Edits to a minibinder against S-adenosylmethionine decarboxylase proenzyme

The target was S-adenosylmethionine decarboxylase proenzyme from unclassified Eubacteriales.

Target sequence: MKTEQLGRHILVEYYNCNEDILNNHKLIEELMVKAAKKANATVVESVFHLFNPYGVSGAVVISESHLTIHTWPEYGYASVDLFTCGEKVNPWVAFDFLLEGLKAEKSESTEIARGMVDKIRRFSNKDLGKITFKPEEDIA

Starting binder sequence: RKGRVYARFTDGNVTKSYQTAKRAKNEAEARRIMLEMLLRDADDELPRELLERLEAGDAEIIYEEV

Predicted structure:
Amino acid sequence: MKTEQLGRHILVEYYNCNEDILNNHKLIEELMVKAAKKANATVVESVFHLFNPYGVSGAVVISESHLTIHTWPEYGYASVDLFTCGEKVNPWVAFDFLLEGLKAEKSESTEIARGMVDKIRRFSNKDLGKITFKPEEDIA
Amino acid sequence: RKGRVYARFTDGNVTKSYQTAKRAKNEAEARRIMLEMLLRDADDELPRELLERLEAGDAEIIYEEV
Repeated sequence: MKTEQLGRHILVEYYNCNEDILNNHKLIEELMVKAAKKANATVVESVFHLFNPYGVSGAVVISESHLTIHTWPEYGYASVDLFTCGEKVNPWVAFDFLLEGLKAEKSESTEIARGMVDKIRRFSNKDLGKITFKPEEDIA
Repeated sequence: RKGRVYARFTDGNVTKSYQTAKRAKNEAEARRIMLEMLLRDADDELPRELLERLEAGDAEIIYEEV
């Protein structure tokens, strides 16, 4: 199968989340790491920070790129983004897990195909040949 | 017991989706739930566009069992 893009970048809006959960950076880290694992991503490391007076920002580095979150407990809102390469990761598993874990009433997402191969070729000063995904250890 | 339900469309290199916390036991229930939720939120940009595209055959409702 031909590779049409190098990656998928998905931005998710979570609405009407539980404000206490959104302000609990240890629970948010647990939820984000579990979401990545359930989606079949390989977790490398993570960092999460609790702001004063409230709010959490954090990132999970995965072999397939990253998963990040920013929360606004005062508005019951969280923004999440996932960048992934290849076909190993199922983003919908992660986003559904977070929907339940954050107690959100609904979510909206925008997925952008990144690294469109036809544009990479057209805008390149040289012949690039075959372009494929480069997962860390699972290339066949 | 119930699968996740979302509606989406793709336009160029962008795909937009809408999901609620509600679950469905099959595709027929998933369609009913999603249409109900989209109609409830039809004053918002994405649900309104999804309803228009679903009617035109340019969007889909997805049901995935967990």

All structures and binding effects described here were inferred by computation, and none was measured.

The first mutant changed binder Arg4 to Lys and Thr15 to Ile. Arg4, on the first strand, had rested against target Val93 and formed a salt bridge with target Asp96, while Thr15, on the second, had shared a backbone hydrogen bond with target Glu111. By prediction, the pair probably improved binding, and this mutant became the running best. Lys4 kept the salt bridge but left Val93, and binder Asn13 lost a hydrogen bond to target Ala113. Ile15 kept the backbone bond and added packing against Glu111, which may have reinforced the pairing of binder and target strands.

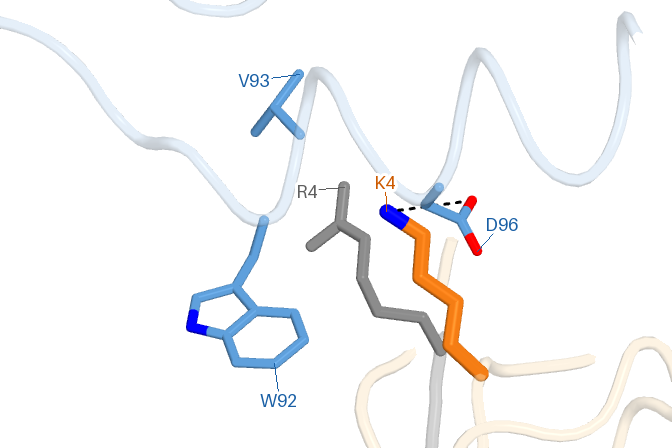
Binder Arg4 to Lys, with the old side chain in gray, the new in orange, and target Trp92, Val93 and Asp96 in blue. The close-ups each come from a single predicted structure, whose polar contacts are dashed; the text counts only contacts that most of the models share.

The second mutant changed Ile15 to Thr, Thr20 to Ala and Ala21 to Ser. Ile15 had lain against target Glu111, Thr20 had grazed the target, and Ala21, in the following loop, had paired with the backbone of target Glu105. Relative to the running best, the edits were predicted to be detrimental to binding. Ser21 gained contact with target Leu99 and a further hydrogen bond to Glu105, but Thr15 lost the packing on Glu111, which may have mattered more.

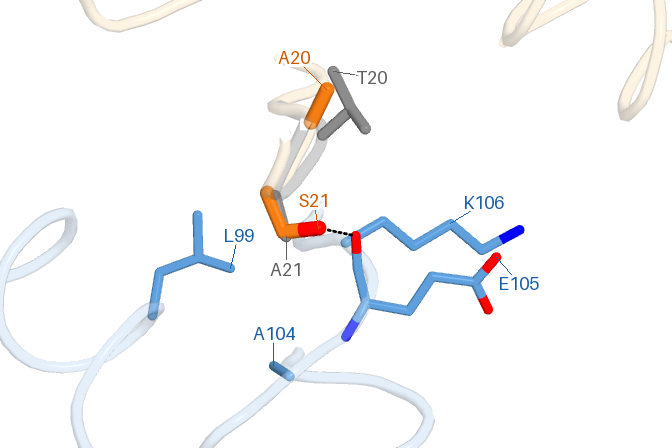
Binder Ala21 to Ser and Thr20 to Ala, beside target Leu99, Glu105 and Lys106.

Next came Tyr6 to Lys, Lys16 to Gln and Ala21 to Gly. Tyr6, on the first strand, had no stable partner at this stage, whereas Lys16 had leaned on target Thr110 and Ala21 on target Glu105. With these edits made, the binder was expected to bind worse. Gln16 only brushed the target, and Gly21 kept just its backbone bond. Binder Gln19 also shifted from target Asp96 and Leu99 toward Trp92, Ser107 and Ser109. Thinner packing along the target strand was a plausible cause.

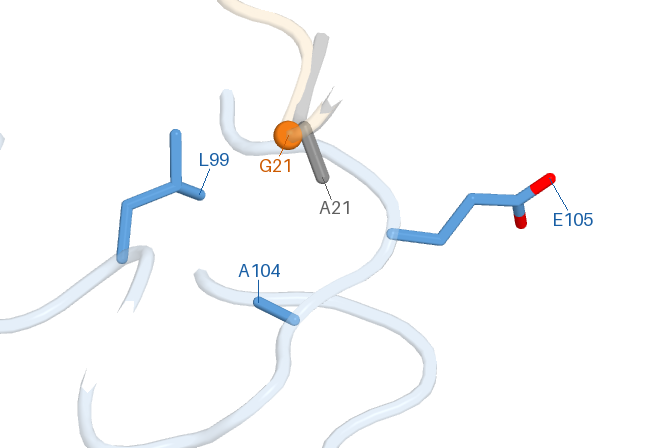
Binder Ala21 to Gly, beside target Leu99, Ala104 and Glu105.

The fourth mutant combined Tyr6 to Trp, Val14 to Phe and Leu46 to Met. Tyr6 had lacked a steady contact, Val14 had skimmed target Thr110 and Glu111, and Leu46, on the second helix, had rested on target Glu108. In the model, the combination probably impaired binding. Trp6 found no partner, Phe14 reached target Ile112, and Met46 stayed on Glu108. At target Lys106, binder Tyr18 traded packing for a hydrogen bond and binder Met37 came into contact. These changes did not explain the result.

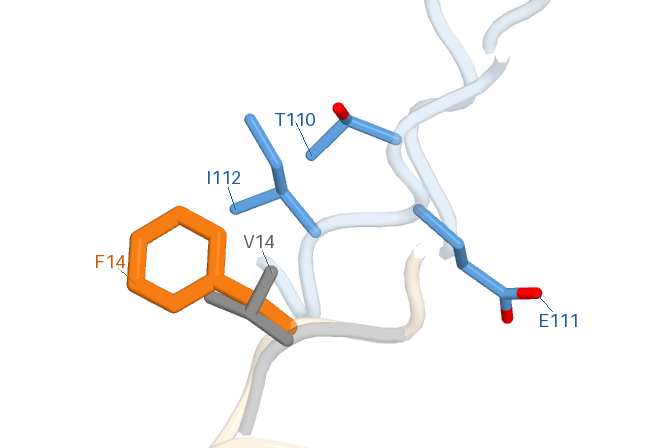
Binder Val14 to Phe, beside target Thr110, Glu111 and Ile112.

The fifth mutant changed Lys4 to Phe, Val14 to Ile and Leu50 to Ile. Lys4 had formed a salt bridge with target Asp96, Val14 had made only glancing contact, and Leu50 had stood outside the interface. Relative to the running best, the edits were computed to be beneficial for binding, and all were carried forward. Phe4 lay against target Trp92 and Asp96, binder Tyr6 and Gln19 also settled on Trp92, and binder Lys16 gained a hydrogen bond to target Thr110. Neither isoleucine added a contact. Covering the large tryptophan ring may have been worth more than the salt bridge, although Phe4 was not tested alone.

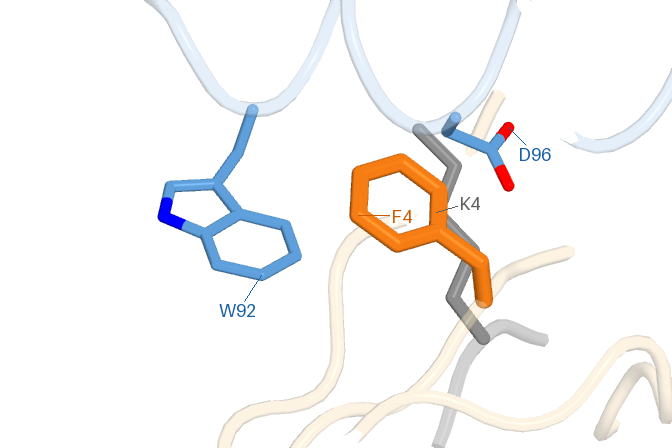
Binder Lys4 to Phe, beside target Trp92 and Asp96.

Arg23 to Lys was then paired with Leu46 to Ile. From its loop, Arg23 had bridged Asp96 and Glu100 on the target helix, and Leu46 had touched target Glu108. With this pair in place, the binder was predicted to bind less well. Ile46 kept its contact, but Lys23 reached only Glu100, and binder Phe4 and Gln19 slipped off target Trp92. Arginine's broad guanidinium group was probably better suited to spanning neighboring carboxylates than lysine's compact amine.

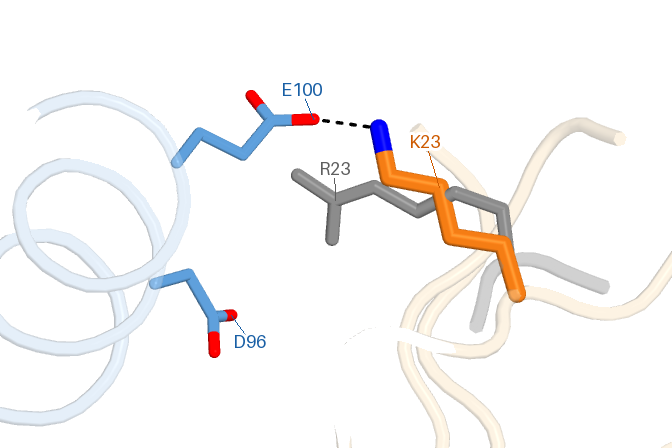
Binder Arg23 to Lys, beside target Asp96 and Glu100.

The seventh mutant changed Phe4 to Lys and Arg8 to Asn, both on the binder's first strand. Phe4 had covered target Trp92 and Asp96, while Arg8 had no lasting target contact. By computation, the edits probably impaired binding severely. Lys4 touched Asp96 without recovering its earlier salt bridge, and binder Tyr6 and Gln19 left Trp92. Uncovering the tryptophan was a likely cost, though Asn8, a poor strand former, may have contributed.

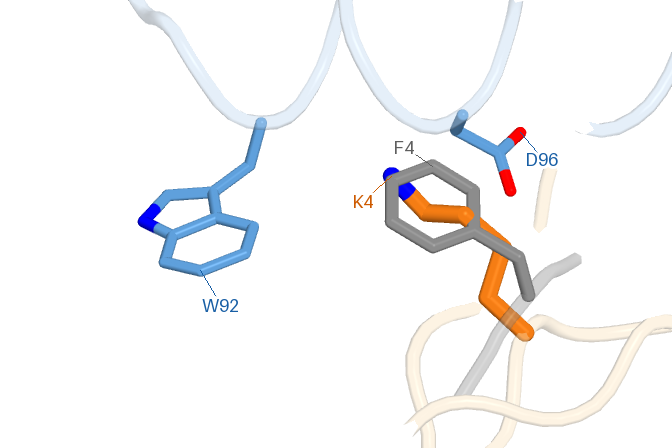
Binder Phe4 to Lys, beside target Trp92 and Asp96.

The eighth mutant carried Ile14 to Ala, Ile15 to Thr and Glu64 to Leu. Ile15 had pressed on target Glu111, Ile14 had grazed the same strand, and Glu64, on the third strand, had brushed target Asn90 and Trp92. The set was modelled as detrimental to binding relative to the running best. Ala14 and Leu64 stayed marginal, and binder Thr20 gained contact with target Lys106. Thr15 again gave up the packing on Glu111, a possible reason for the decline.

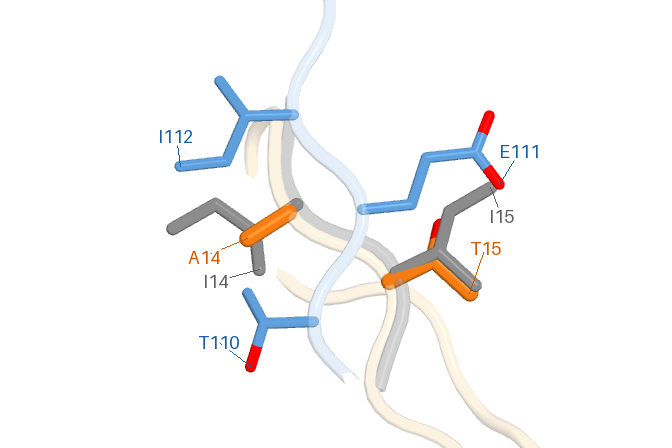
Binder Ile15 to Thr and Ile14 to Ala, beside target Thr110, Glu111 and Ile112.

Tyr6 to Phe, Ile15 to Thr and Thr20 to Ile followed. Tyr6 had rested on target Trp92 and Ile15 on target Glu111, with Thr20 at the fringe of the interface. Given these edits, the binder was expected to bind far worse. Phe6 and Ile20 behaved much like their predecessors, but Thr15 lost its packing and binder Gln19 left Trp92. Those losses may have added up, though they did not clearly account for so large a drop.

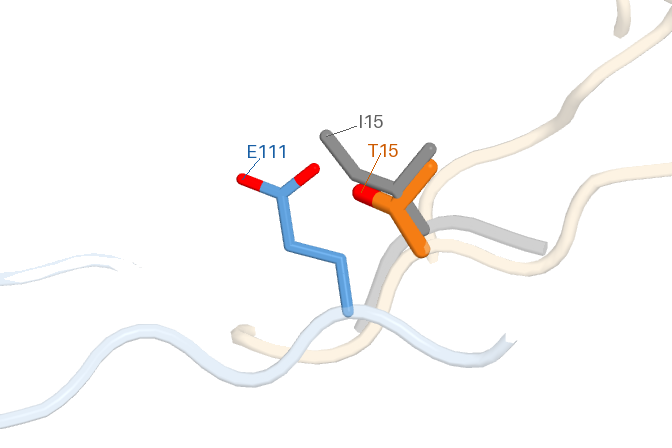
Binder Ile15 to Thr, beside target Glu111.

The tenth mutant changed Asn13 to Glu, Asp41 to Lys and Leu46 to Val. Asn13, in a loop, had lightly touched the end of the target strand, Asp41, on the first helix, had formed a salt bridge with target Lys106, and Leu46 had met target Glu108. According to the prediction, the edits probably impaired binding greatly. The binder could not be placed reliably, so its new contacts were unknown. Repulsion between Lys41 and target Lys106 was a reasonable suspicion.

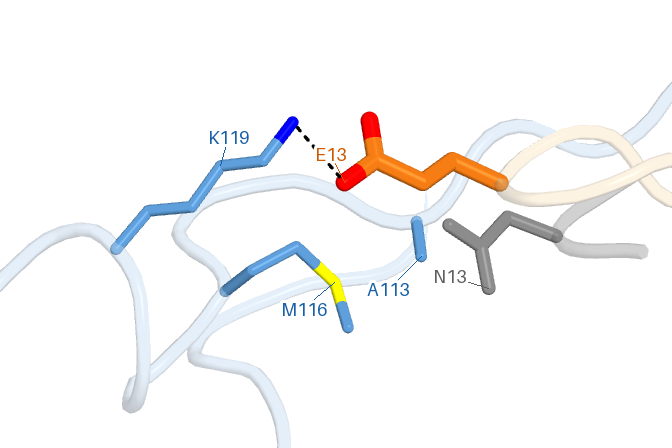
Binder Asn13 to Glu, with target Ala113, Met116 and Lys119.

The eleventh mutant joined Gln19 to Glu with Leu46 to His. Gln19, on the second strand, had paired with the backbone of target Ser107, touched target Trp92 and Leu99, and hydrogen bonded to target Asp96. Leu46 had lain on target Glu108. Relative to the running best, the pair was predicted to be strongly detrimental to binding. His46 kept its contact, but Glu19 turned from the target helix toward Ser107 and Ser109, and binder Phe4 and Tyr6 lost Trp92. Glutamate lacks the amide's hydrogen bond donor and was probably repelled by Asp96.

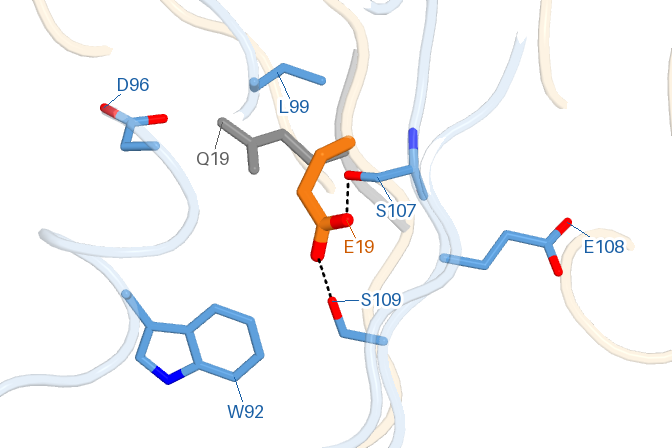
Binder Gln19 to Glu, among target Trp92, Asp96, Leu99, Ser107 and Ser109.

The twelfth mutant carried Tyr6 to Leu, Lys16 to Phe and Gln19 to Glu. Tyr6 had touched target Trp92, Lys16 had hydrogen bonded to target Thr110, and Gln19 had linked the target's helix and strand. With these edits made, the binder was computed to bind much worse. No dependable bound structure emerged. An acid near target Asp96 may again have been costly, perhaps compounded by removal of the Tyr6 ring and the Lys16 amine.

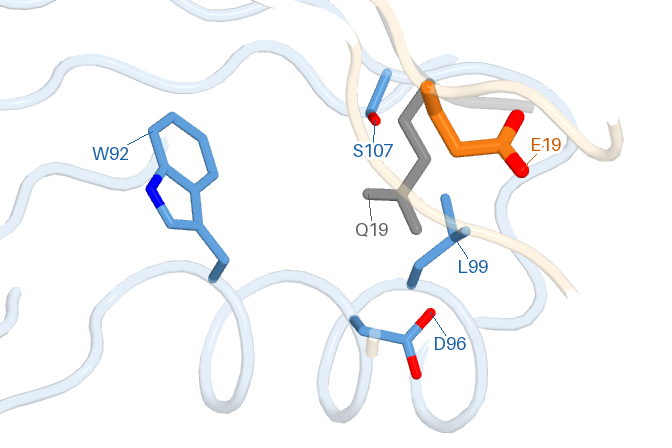
Binder Gln19 to Glu, with target Trp92, Asp96, Leu99 and Ser107.

The thirteenth mutant changed Arg1 to Met and Ala59 to Gly, both in loops, and Glu49 to Arg on the second helix. None of the old residues had held a steady contact with the target. In the model, the edits probably improved binding, and they joined the running best. The new residues also stayed clear of the target, so the contacts offered no explanation.

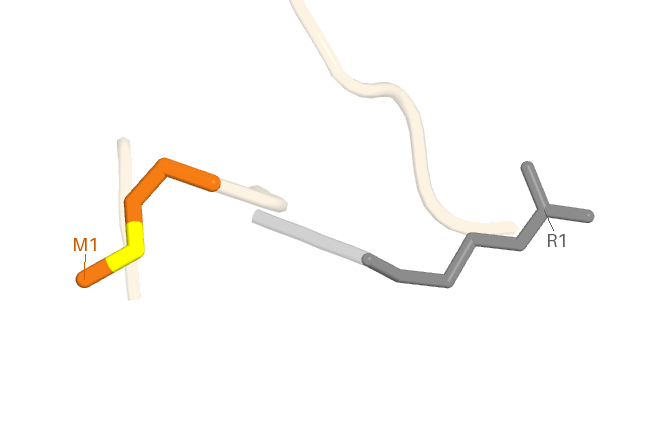
Binder Arg1 to Met, with the old binder laid onto the new pose and no target residue near enough to draw.

Next were Gln19 to Asn, Asp41 to Glu and Glu64 to Ala. Gln19 had reached target Trp92, Asp96 and Leu99, Asp41 had paired with target Lys106, and Glu64 had been peripheral. Relative to the running best, the set was expected to be highly detrimental to binding. Glu41 preserved the salt bridge and Ala64 made no steady contact, but Asn19 engaged only target Ser107. Binder Phe4 also lost Trp92, and binder Arg23 lost Asp96. Asparagine, one methylene shorter than glutamine, seemed unable to carry its amide to the target helix.

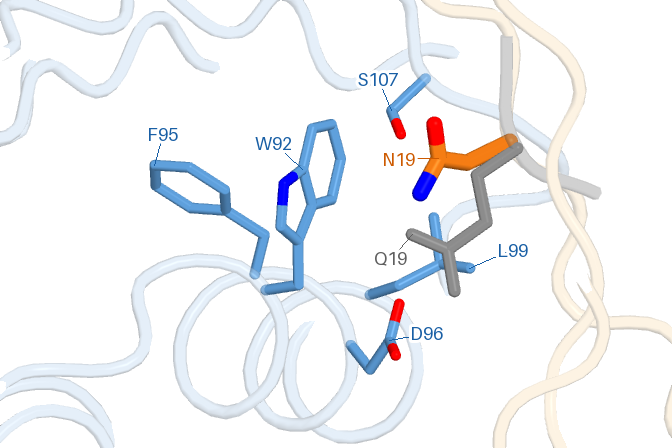
Binder Gln19 to Asn, among target Trp92, Phe95, Asp96, Leu99 and Ser107.

The fifteenth mutant combined Tyr6 to Ala, Ser17 to Tyr and Thr20 to Trp. Tyr6 and Ser17 had both lain against target Trp92, Ser17 had also paired with the backbone of target Ser109, and Thr20 had made only light contact. Once so edited, the binder was predicted to bind far worse. Its placement was too uncertain to reveal contacts. Tyr17 may have crowded Trp92 while Ala6 withdrew part of its cover.

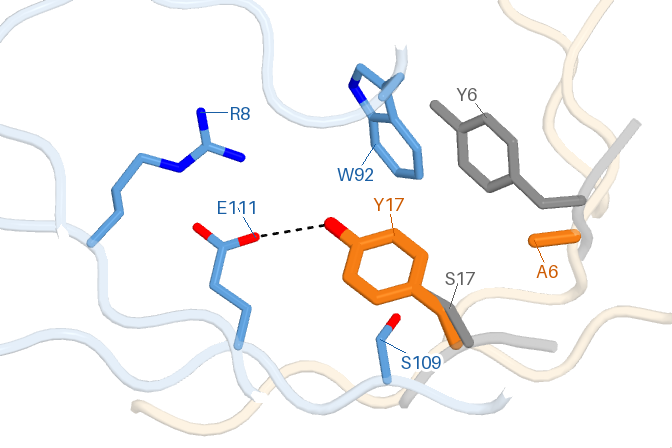
Binder Ser17 to Tyr and Tyr6 to Ala, with the target's Arg8, Trp92, Ser109 and Glu111.

The sixteenth mutant changed Ile14 to Pro, Ile15 to Met and Pro47 to Glu. Ile14 had skimmed the target strand, Ile15 had bonded to and leaned on target Glu111, and Pro47, on the second helix, had grazed target Glu108. By prediction, the edits probably impaired binding severely. No trustworthy complex was obtained. Proline lacks a backbone amide hydrogen and may have distorted the pairing strand, while Glu47 may have repelled Glu108.

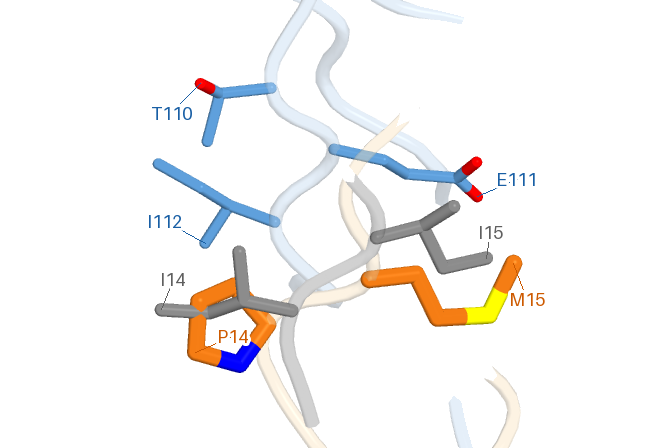
Binder Ile15 to Met and Ile14 to Pro, with target Thr110, Glu111 and Ile112.

The best design overall was the thirteenth mutant, which had a confidently modelled interface and was predicted to bind far better than the start. Its net edits were Arg1 to Met, Arg4 to Phe, Val14 to Ile, Thr15 to Ile, Glu49 to Arg, Leu50 to Ile and Ala59 to Gly.

Final binder sequence: MKGFVYARFTDGNIIKSYQTAKRAKNEAEARRIMLEMLLRDADDELPRRILERLEAGDGEIIYEEV

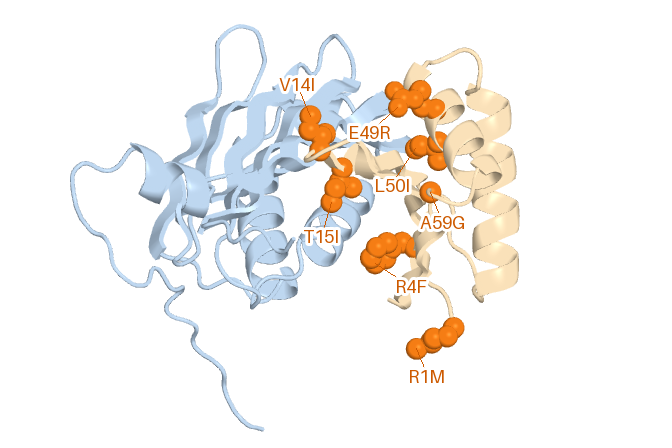
The whole final complex, with the target in pale blue, the binder in pale orange, and side chains that differ from the start as orange spheres.

The predictions favored a binder that paired with the target's strand, through backbone bonds from binder positions 15, 17, 19 and 21 to target Glu111, Ser109, Ser107 and Glu105. Because edits always came in groups, the preferences at single positions remained inferences. Along this stretch the favored residues were isoleucine at 15 for packing, lysine at 16 against target Thr110, small side chains at 17 and 21, and glutamine at 19, neutral and long enough to reach target Asp96. Aromatic rings at binder positions 4 and 6 covered target Trp92, arginine at 23 spanned target Asp96 and Glu100, an acid at 41 met target Lys106, and leucine at 46 rested on target Glu108. The predictions went against binders that uncovered Trp92, shortened or charged position 19, returned threonine to 15, or carried proline at 14, a bulky ring at 17, or lysine at 23 or 41.